Client: The target is a nuclear transport factor 2 family protein from Mucilaginibacter.

Target sequence: MIDQHLTDRNKALVRSFYEGGTDSEAKAYGEIFLPEFEVTAPNYLPWGGTSNLQAYLDDVLHQVTAVLDFKRCEIISLVGENEHIIILINIALVGTADRINISEHWTIKDNKALSLWVAYFEPEALMQLIAKNAAAAV

Starting binder: SNNKDGEPRFFKLYGLLQQSLLRMAKKKLKEDPSPEVKKYLKEMKEYFKLMKEGVKSDDADKVSDAYNKAYATFKKAMKV

Modelled complex:
Amino acid sequence: MIDQHLTDRNKALVRSFYEGGTDSEAKAYGEIFLPEFEVTAPNYLPWGGTSNLQAYLDDVLHQVTAVLDFKRCEIISLVGENEHIIILINIALVGTADRINISEHWTIKDNKALSLWVAYFEPEALMQLIAKNAAAAV
Amino acid sequence: SNNKDGEPRFFKLYGLLQQSLLRMAKKKLKEDPSPEVKKYLKEMKEYFKLMKEGVKSDDADKVSDAYNKAYATFKKAMKV
């Protein structure tokens, strides 16, 4: 039923996406993601729906980093079963004292990310920041 | 500093973001090799040098600040 060695390896891999130290050499995205990688986010977000790897790298991640402050991110829990890893984070909103919880659901295949599904708890503060940023950019 | 020693800092994330911006800006340069686009690409590369310095010194604020400036410059290049 549960392959504990596979589960532990996948948990460590996913944790490494959120934990950092000095990284003197940026990894090529092909070392991290399978080419068929897809991310799914709630439709009410500007990056909502399902995006392929290119859209994730070239569009979604840039929008996300404008509003989620990954320097102020805490892992609340990380659980898994085989290829399915769920990580709950608490993360600050850029330029604010507000924080939100996000559940990120990874599927790992061949030691690479195959998919990501993201759920936002209490998205109102996030939506307000997104709207504020859109108004300032025009 | 961070909440705790070893807290997540997504430095891999900033590497992906840099690769993305350079890829897209180089594509813009091929489509529009104007002096203005060339200038913005040069400015972006200077910010990426600062970002690399921040990674080496484990300075998350320096990394994120350099990325933000590079992205702002990228957006100017795309408007040309």
């Amino acid at each position: 039923m549960i392959d504990q060695h596979l589960t532990d390896r996948n948990k460590a891999l996913v944790r490494s996406f959120y934990e950092g130290g000095t990284d003197s050499e940026a990894k090529a995205y092909g070392e991290i993601f399978l080419p068929e990688f897809e991310v799914t986010a709630p439709n009410y977000l500007p990056w909502g729906g399902t995006s392929n790897l290119q859209a994730y790298l070239d569009d979604v991640l840039h929008q996300v980093t404008a509003v989620l402050d990954f320097k102020r991110c805490e892992i609340i829990s990380l659980v898994g079963e085989n290829e399915h890893i769920i990580i709950l984070i608490n993360i600050a909103l850029v330029g604010t004292a507000d924080r939100i919880n996000i559940s990120e659901h990874w599927t790992i295949k061949d030691n690479k990310a195959l998919s990501l599904w993201v759920a936002y708890f209490e998205p109102e503060a996030l939506m307000q920041l997104i709207a504020k940023n859109a108004a300032a950019a025009v | 500093s961070n909440n705790k020693d070893g807290e997540p800092r997504f430095f891999k994330l900033y590497g992906l973001l840099q690769q993305s911006l350079l890829r897209m800006a180089k594509k813009k340069l091929k489509e529009d090799p104007s002096p203005e686009v060339k200038k913005y690409l040069k400015e972006m590369k200077e910010y990426f040098k600062l970002m690399k310095e921040g990674v080496k010194s484990d300075d998350a604020d320096k990394v994120s600040d350099a990325y933000n400036k590079a992205y702002a410059t990228f957006k100017k290049a795309m408007k040309v």

Consultant: All structures and binding effects here are computed rather than measured.

Client: Is the binder variant Phe10Val+Arg23Met predicted to strengthen or weaken binding?

Consultant: Predicted to weaken it greatly. The binder's loop residue Phe10 rests against target Phe70, whereas the smaller valine meets Lys71 instead. In helix 1, uncharged methionine cannot keep Arg23's salt bridge to target Asp58. The binder shifts, and either substitution could be responsible.

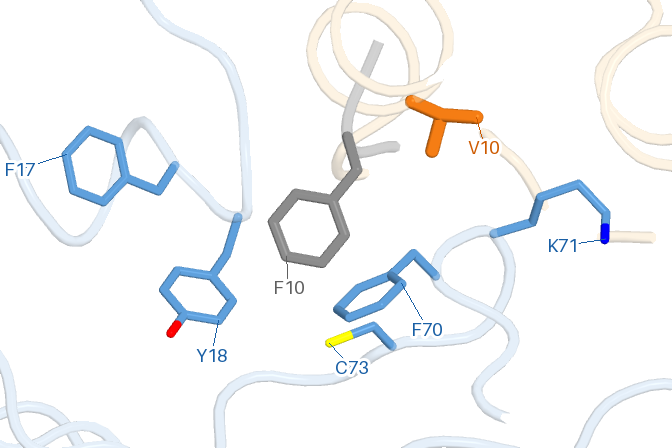
Phe10Val near target Phe70 and Lys71, with the old side chain gray, the new one orange and target residues blue. The close-ups each come from a single predicted structure, whose polar contacts are dashed; only those that persist from model to model count as bonds in the text.

Client: Is Lys12Ile+Leu17Met expected to increase affinity?

Consultant: No; little change is expected. In helix 1, isoleucine removes a positive charge near target Lys27 and touches target Phe17 and Ile32. Methionine keeps leucine's contacts with target Leu61, His62 and Thr65. The chemistry looks suitable, yet brings no net gain.

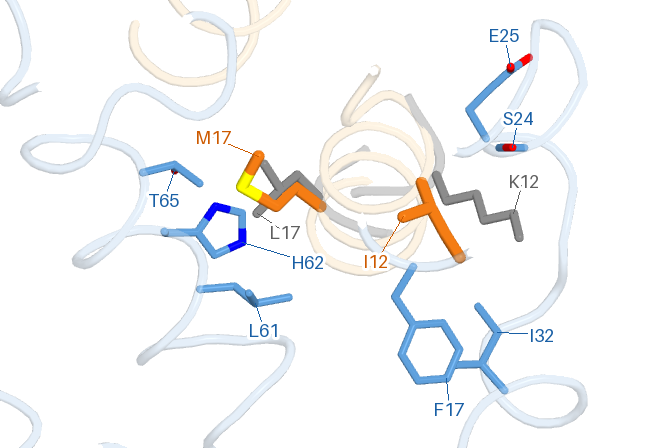
Lys12Ile and Leu17Met with target Phe17, Ile32, Leu61, His62 and Thr65.

Client: Is the binder worse after Phe10Tyr+Leu16Val than the parent sequence?

Consultant: Yes, it is predicted to bind worse. Tyrosine still reaches target Phe70 and adds Lys71. In helix 1, however, Leu16 spans target Tyr29, Ile32 and Phe33, while valine reaches only Tyr29, and the binder moves. Underfilling that hydrophobic patch is a plausible cause.

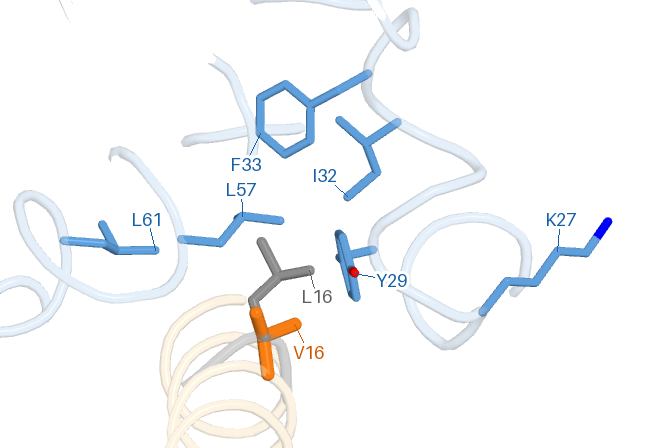
Leu16Val with target Tyr29, Ile32 and Phe33.

Client: Should Ser20Asp+Ala60Arg strengthen or weaken binding?

Consultant: It is predicted to weaken it sharply, leaving no reliable bound arrangement. Binder Ser20 hydrogen-bonds to target Asp58, His62 and the Leu57 backbone, so aspartate would put like charges together. In helix 3, arginine would do likewise where Ala60 touches target Lys71. Either repulsion might explain it.

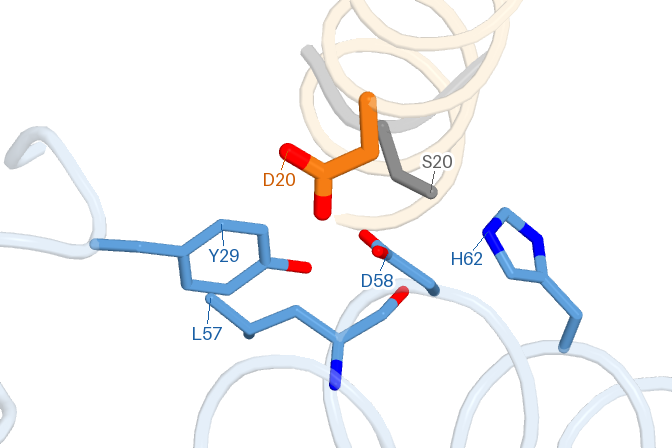
Ser20Asp with target Leu57, Asp58 and His62.

Client: Is an affinity increase expected from Tyr67Phe+Tyr71Phe?

Consultant: No; a large decrease is expected, and the binder's placement becomes uncertain. Both helix 3 tyrosines lie against target His62, and Tyr67 also hydrogen-bonds to it. Phenylalanine lacks only the hydroxyl, so at least one of those hydroxyls appears important.

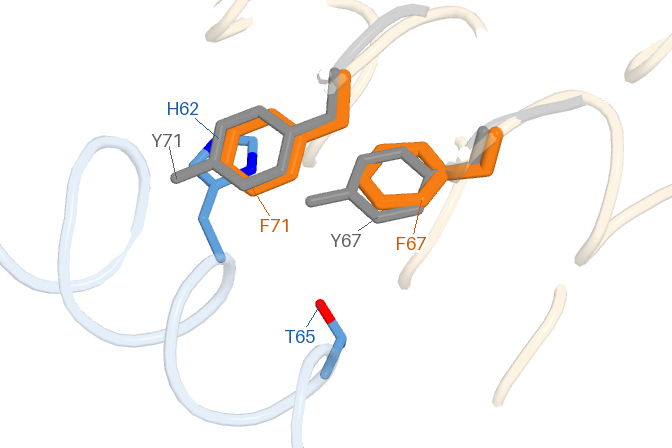
Tyr67Phe and Tyr71Phe, overlaid on the parent's pose, with target His62 and Thr65.

Client: Does Glu7Ser+Gln19Glu make a worse binder than the parent sequence?

Consultant: No, predicted binding is about the same. Binder loop position 7 makes no lasting contact either way. In helix 1, Gln19 hydrogen-bonds to the backbone of target Lys27, while glutamate leans against Tyr29 instead. That bond seems replaceable.

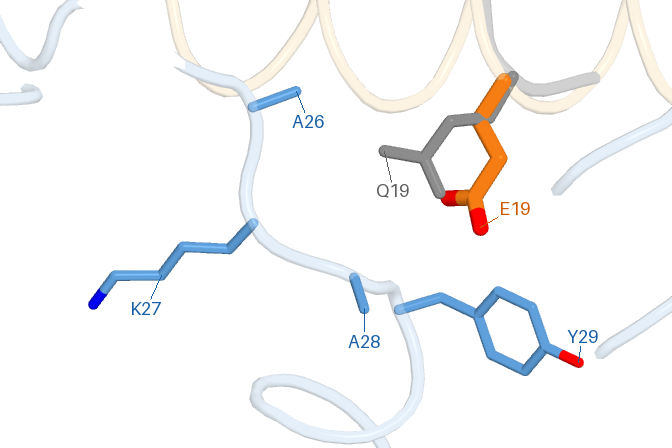
Gln19Glu with target Lys27 and Tyr29.

Client: Which way is Pro8Phe+Leu16Lys predicted to move binding?

Consultant: Toward much weaker binding, with no dependable model of the complex. The binder's loop residue Pro8 only grazes target Glu19 and Gly20, and phenylalanine adds bulk and backbone freedom there. Lysine would bring a charge into Leu16's hydrophobic patch, a likely but unproven culprit.

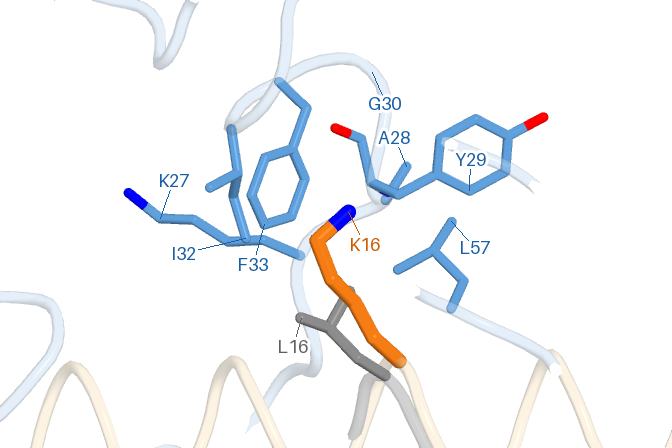
Leu16Lys, overlaid on the parent's pose, with target Tyr29, Ile32 and Phe33.

Client: Is Ser20Ala+Arg23Ser expected to raise affinity?

Consultant: No; a steep drop is expected, and the binder finds no convincing position. Alanine lacks the hydroxyl that links Ser20 to target Leu57, Asp58 and His62, and serine cannot replace Arg23's salt bridge to Asp58. Together, these polar links probably anchor helix 1.

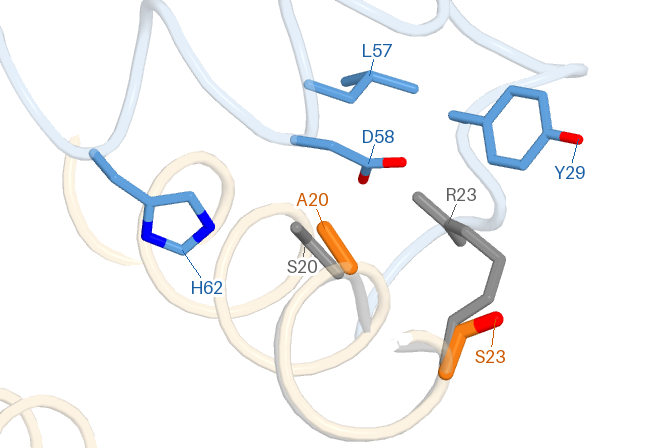
Ser20Ala and Arg23Ser, overlaid on the parent's pose, with target Leu57, Asp58 and His62.

Client: Is the binder worse with Asp61Tyr+Tyr71Ser?

Consultant: Yes, it is predicted to bind far worse, without a trustworthy placement. In helix 3, tyrosine replaces an acid that just brushes target Lys71, while serine removes the ring lying against target His62. Losing that ring may matter, though it is not changed alone.

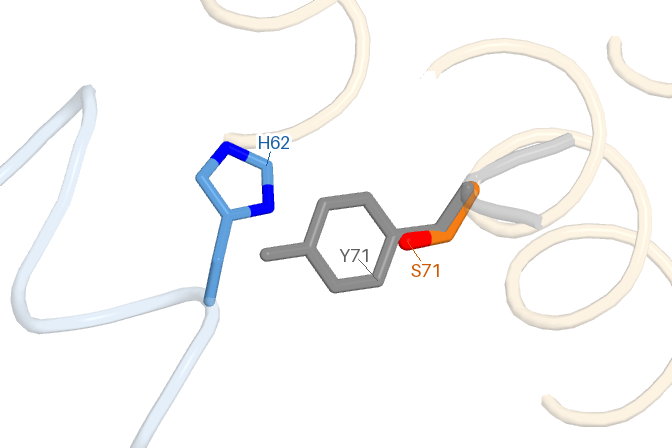
Tyr71Ser, overlaid on the parent's pose, with target His62.

Client: Is Lys12Ile+Val55Ile predicted to strengthen or weaken binding?

Consultant: Predicted to strengthen it, so this becomes the parent sequence. Ile12 removes the charge near target Lys27 and lightly touches Ser16, Phe17 and Ile32. In helix 2, Val55 only skims target Ser24, whereas the larger isoleucine settles against Thr22. Binder Phe10 also gains a backbone hydrogen bond with target Tyr18. Lys12Ile brought no gain alongside Leu17Met, so Ile55 or the pairing may be what helps.

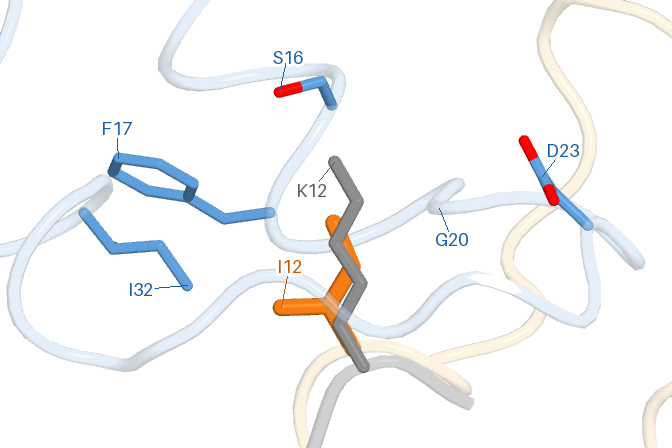
Lys12Ile with target Ser16, Phe17 and Ile32.

Client: Should we expect higher affinity from Leu17Thr+Ala60Arg?

Consultant: No; much lower affinity is expected. The shorter, more polar threonine keeps target Leu61 and His62 but loses Thr65. Arg60 still touches target Lys71, now with a like charge, and binder Asp61 loses contact with that lysine. Both substitutions could contribute.

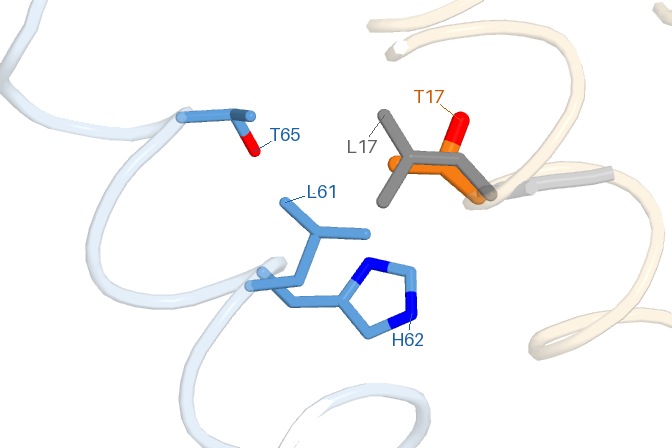
Leu17Thr with target Leu61, His62 and Thr65.

Client: Does Leu13Ile+Leu17His bind worse than the parent sequence?

Consultant: No, about equally in the predictions. In helix 1, Leu13 touches target Leu61, Thr65 and Phe70, and isoleucine retains only Phe70. His17 preserves leucine's contacts and adds hydrogen bonds to target His62 and Thr65, perhaps offsetting that loss.

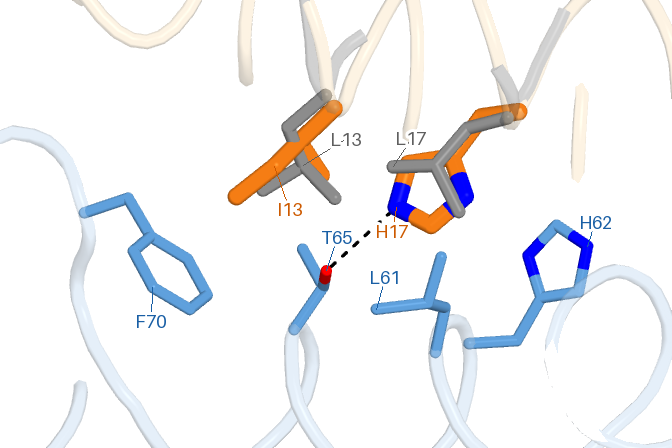
Leu13Ile and Leu17His with target Leu61, His62, Thr65 and Phe70.

Client: Should Leu13Phe+Leu17Met strengthen or weaken binding?

Consultant: It is predicted to strengthen it, and both substitutions join the parent sequence. Phe13 keeps target Leu61 and trades Thr65 and Phe70 for the rings of Phe17 and Tyr56, while binder Tyr14 picks up Phe70. Met17 holds leucine's contacts. The new aromatic packing is the likelier source of the gain, though no variant isolates it.

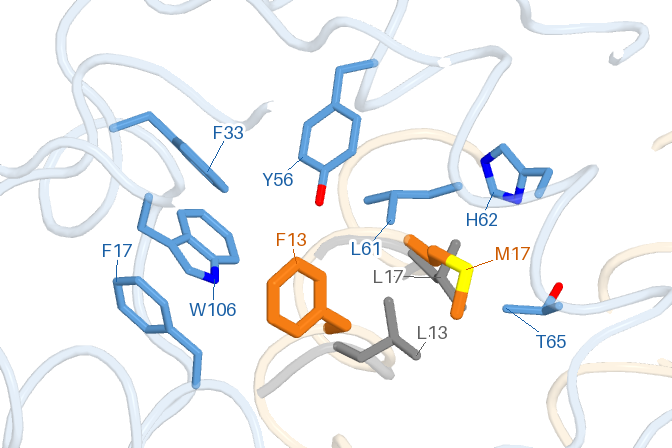
Leu13Phe and Leu17Met with target Phe17, Tyr56, Leu61, His62 and Thr65.

Client: Is Glu7Gly+Phe11Tyr expected to increase affinity?

Consultant: No; essentially no change is expected. Binder position 7 hardly meets target Glu19 with either residue. Early in helix 1, tyrosine covers target Gly21 and Thr22 just as phenylalanine does, and its hydroxyl adds no evident bond.

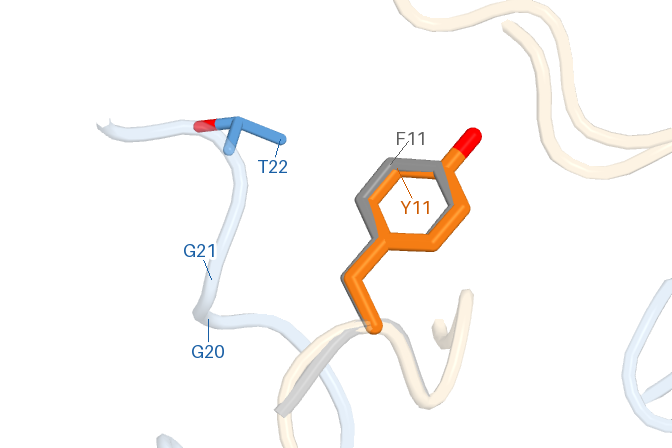
Glu7Gly is not drawn, while Phe11Tyr appears with target Gly21 and Thr22.

Client: Is the binder worse after Met17Val+Tyr67Leu?

Consultant: Yes, it is modelled to bind far worse. Valine retains methionine's partners, but Leu67 loses steady contact with the target, giving up tyrosine's packing against His62 and its hydrogen bonds to His62 and Thr65. The binder shifts, and its Pro8 leaves target Tyr18, Cys73 and Ile75. This again suggests that Tyr67 matters, although valine may share the blame.

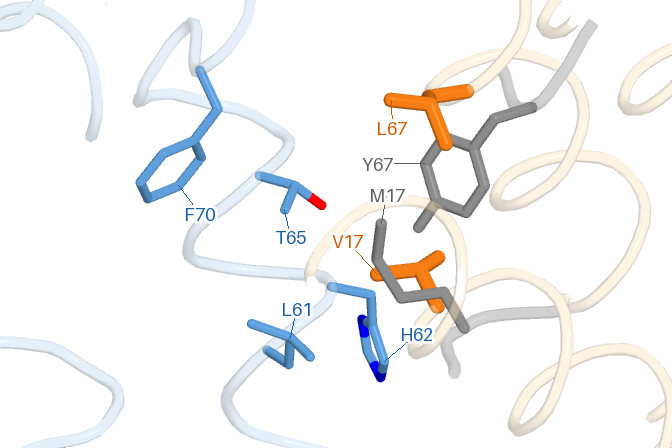
Met17Val and Tyr67Leu with target Leu61, His62 and Thr65.

Client: Is Phe11Tyr+Lys62Met predicted to strengthen or weaken binding?

Consultant: Neither; predicted binding stays about the same. Tyr11 again lies over target Gly21 and Thr22. Binder position 62, in helix 3, has no persistent target contact as lysine or methionine, which may be why its charge is dispensable.

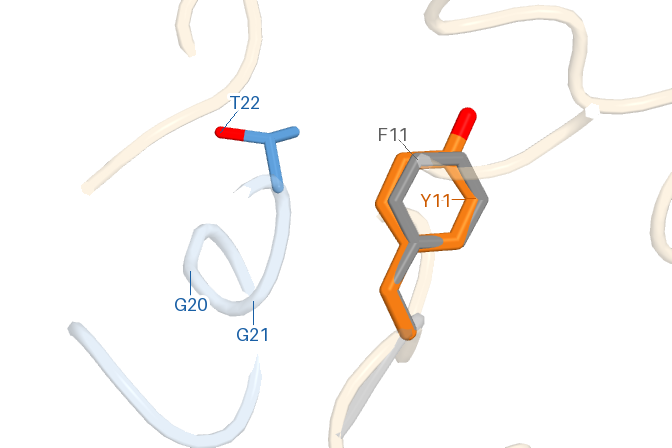
Phe11Tyr with target Gly20, Gly21 and Thr22.

Client: Is affinity expected to rise with Phe11Tyr+Met51Leu?

Consultant: No; it is expected to hold level. Tyr11 keeps the same contacts, and the hydrophobic swap in helix 2 does not engage the target. Binder Asp61 forms a salt bridge with target Lys71 in place of simple packing, without apparent benefit.

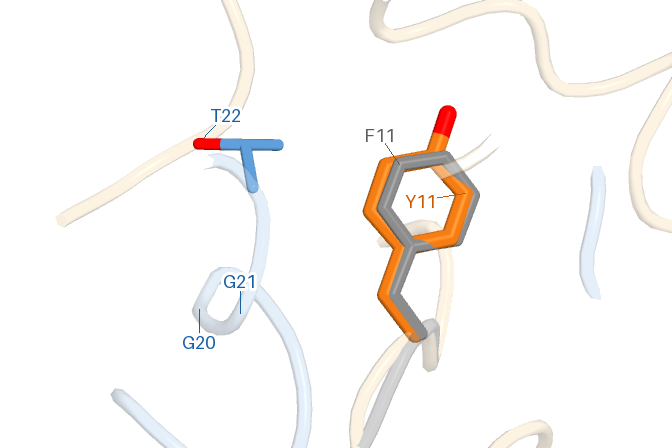
Phe11Tyr beside target Gly21 and Thr22.

Client: Does Ile12Ser+Ile55Tyr leave a worse binder than the parent sequence?

Consultant: Yes, predicted binding is far worse. In this parent, Ile12 sits against target Gly20 and Gly21, while the small, polar serine makes only glancing contacts. Bulky Tyr55 meets target Ser24 instead of Thr22. The binder moves and Pro8 again loses its partners, suggesting that one or both isoleucines help seat it against this target loop.

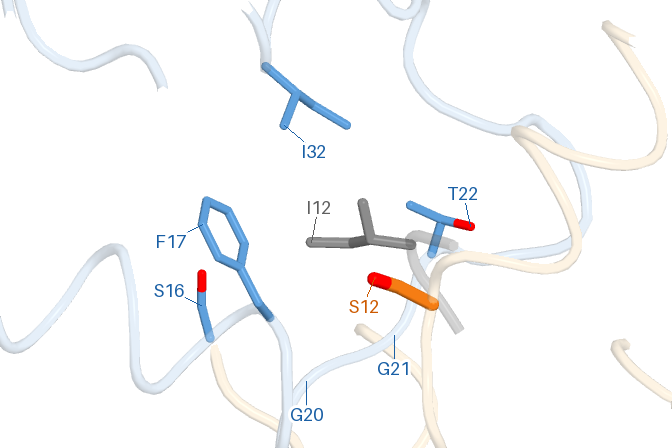
Ile12Ser with target Gly20, Gly21 and Thr22.

Client: Which design is best overall?

Consultant: The one carrying Lys12Ile+Leu13Phe+Leu17Met+Val55Ile. It is predicted to bind far better than the starting binder, with a confidently modelled interface.

Final sequence: SNNKDGEPRFFIFYGLMQQSLLRMAKKKLKEDPSPEVKKYLKEMKEYFKLMKEGIKSDDADKVSDAYNKAYATFKKAMKV

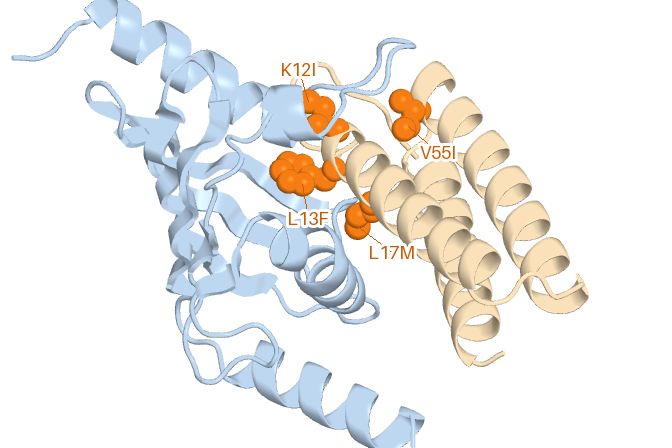
The final complex, with the target pale blue, the binder pale orange and side chains that differ from the start as orange spheres.

Client: What does this target want from a binder?

Consultant: Substitutions came in pairs, so individual preferences are inferences. The predictions favor a hydrophobic face on binder helix 1: Phe13 against target Phe17, Tyr56 and Leu61, Leu16 against Tyr29, Ile32 and Phe33, and methionine or leucine at 17, where histidine also seems tolerated.

Beside it, they favor a polar anchor, with binder Ser20 and Arg23 engaging target Asp58, and Ser20, Tyr67 and Tyr71 gathered around target His62. Binder Pro8 and Phe10 fit against target Tyr18 and Cys73, while Ile12, Ile55 and phenylalanine or tyrosine at 11 cover the target loop from Gly20 to Thr22. Binder positions 7, 19, 51 and 62 accept the changes tried.

The predictions argue against shrinking or charging binder Leu16, putting short, branched threonine or valine at 17, and stripping the polar groups from Ser20 and Arg23 or the tyrosine pair. They also disfavor placing an acid beside target Asp58 or arginine beside target Lys71.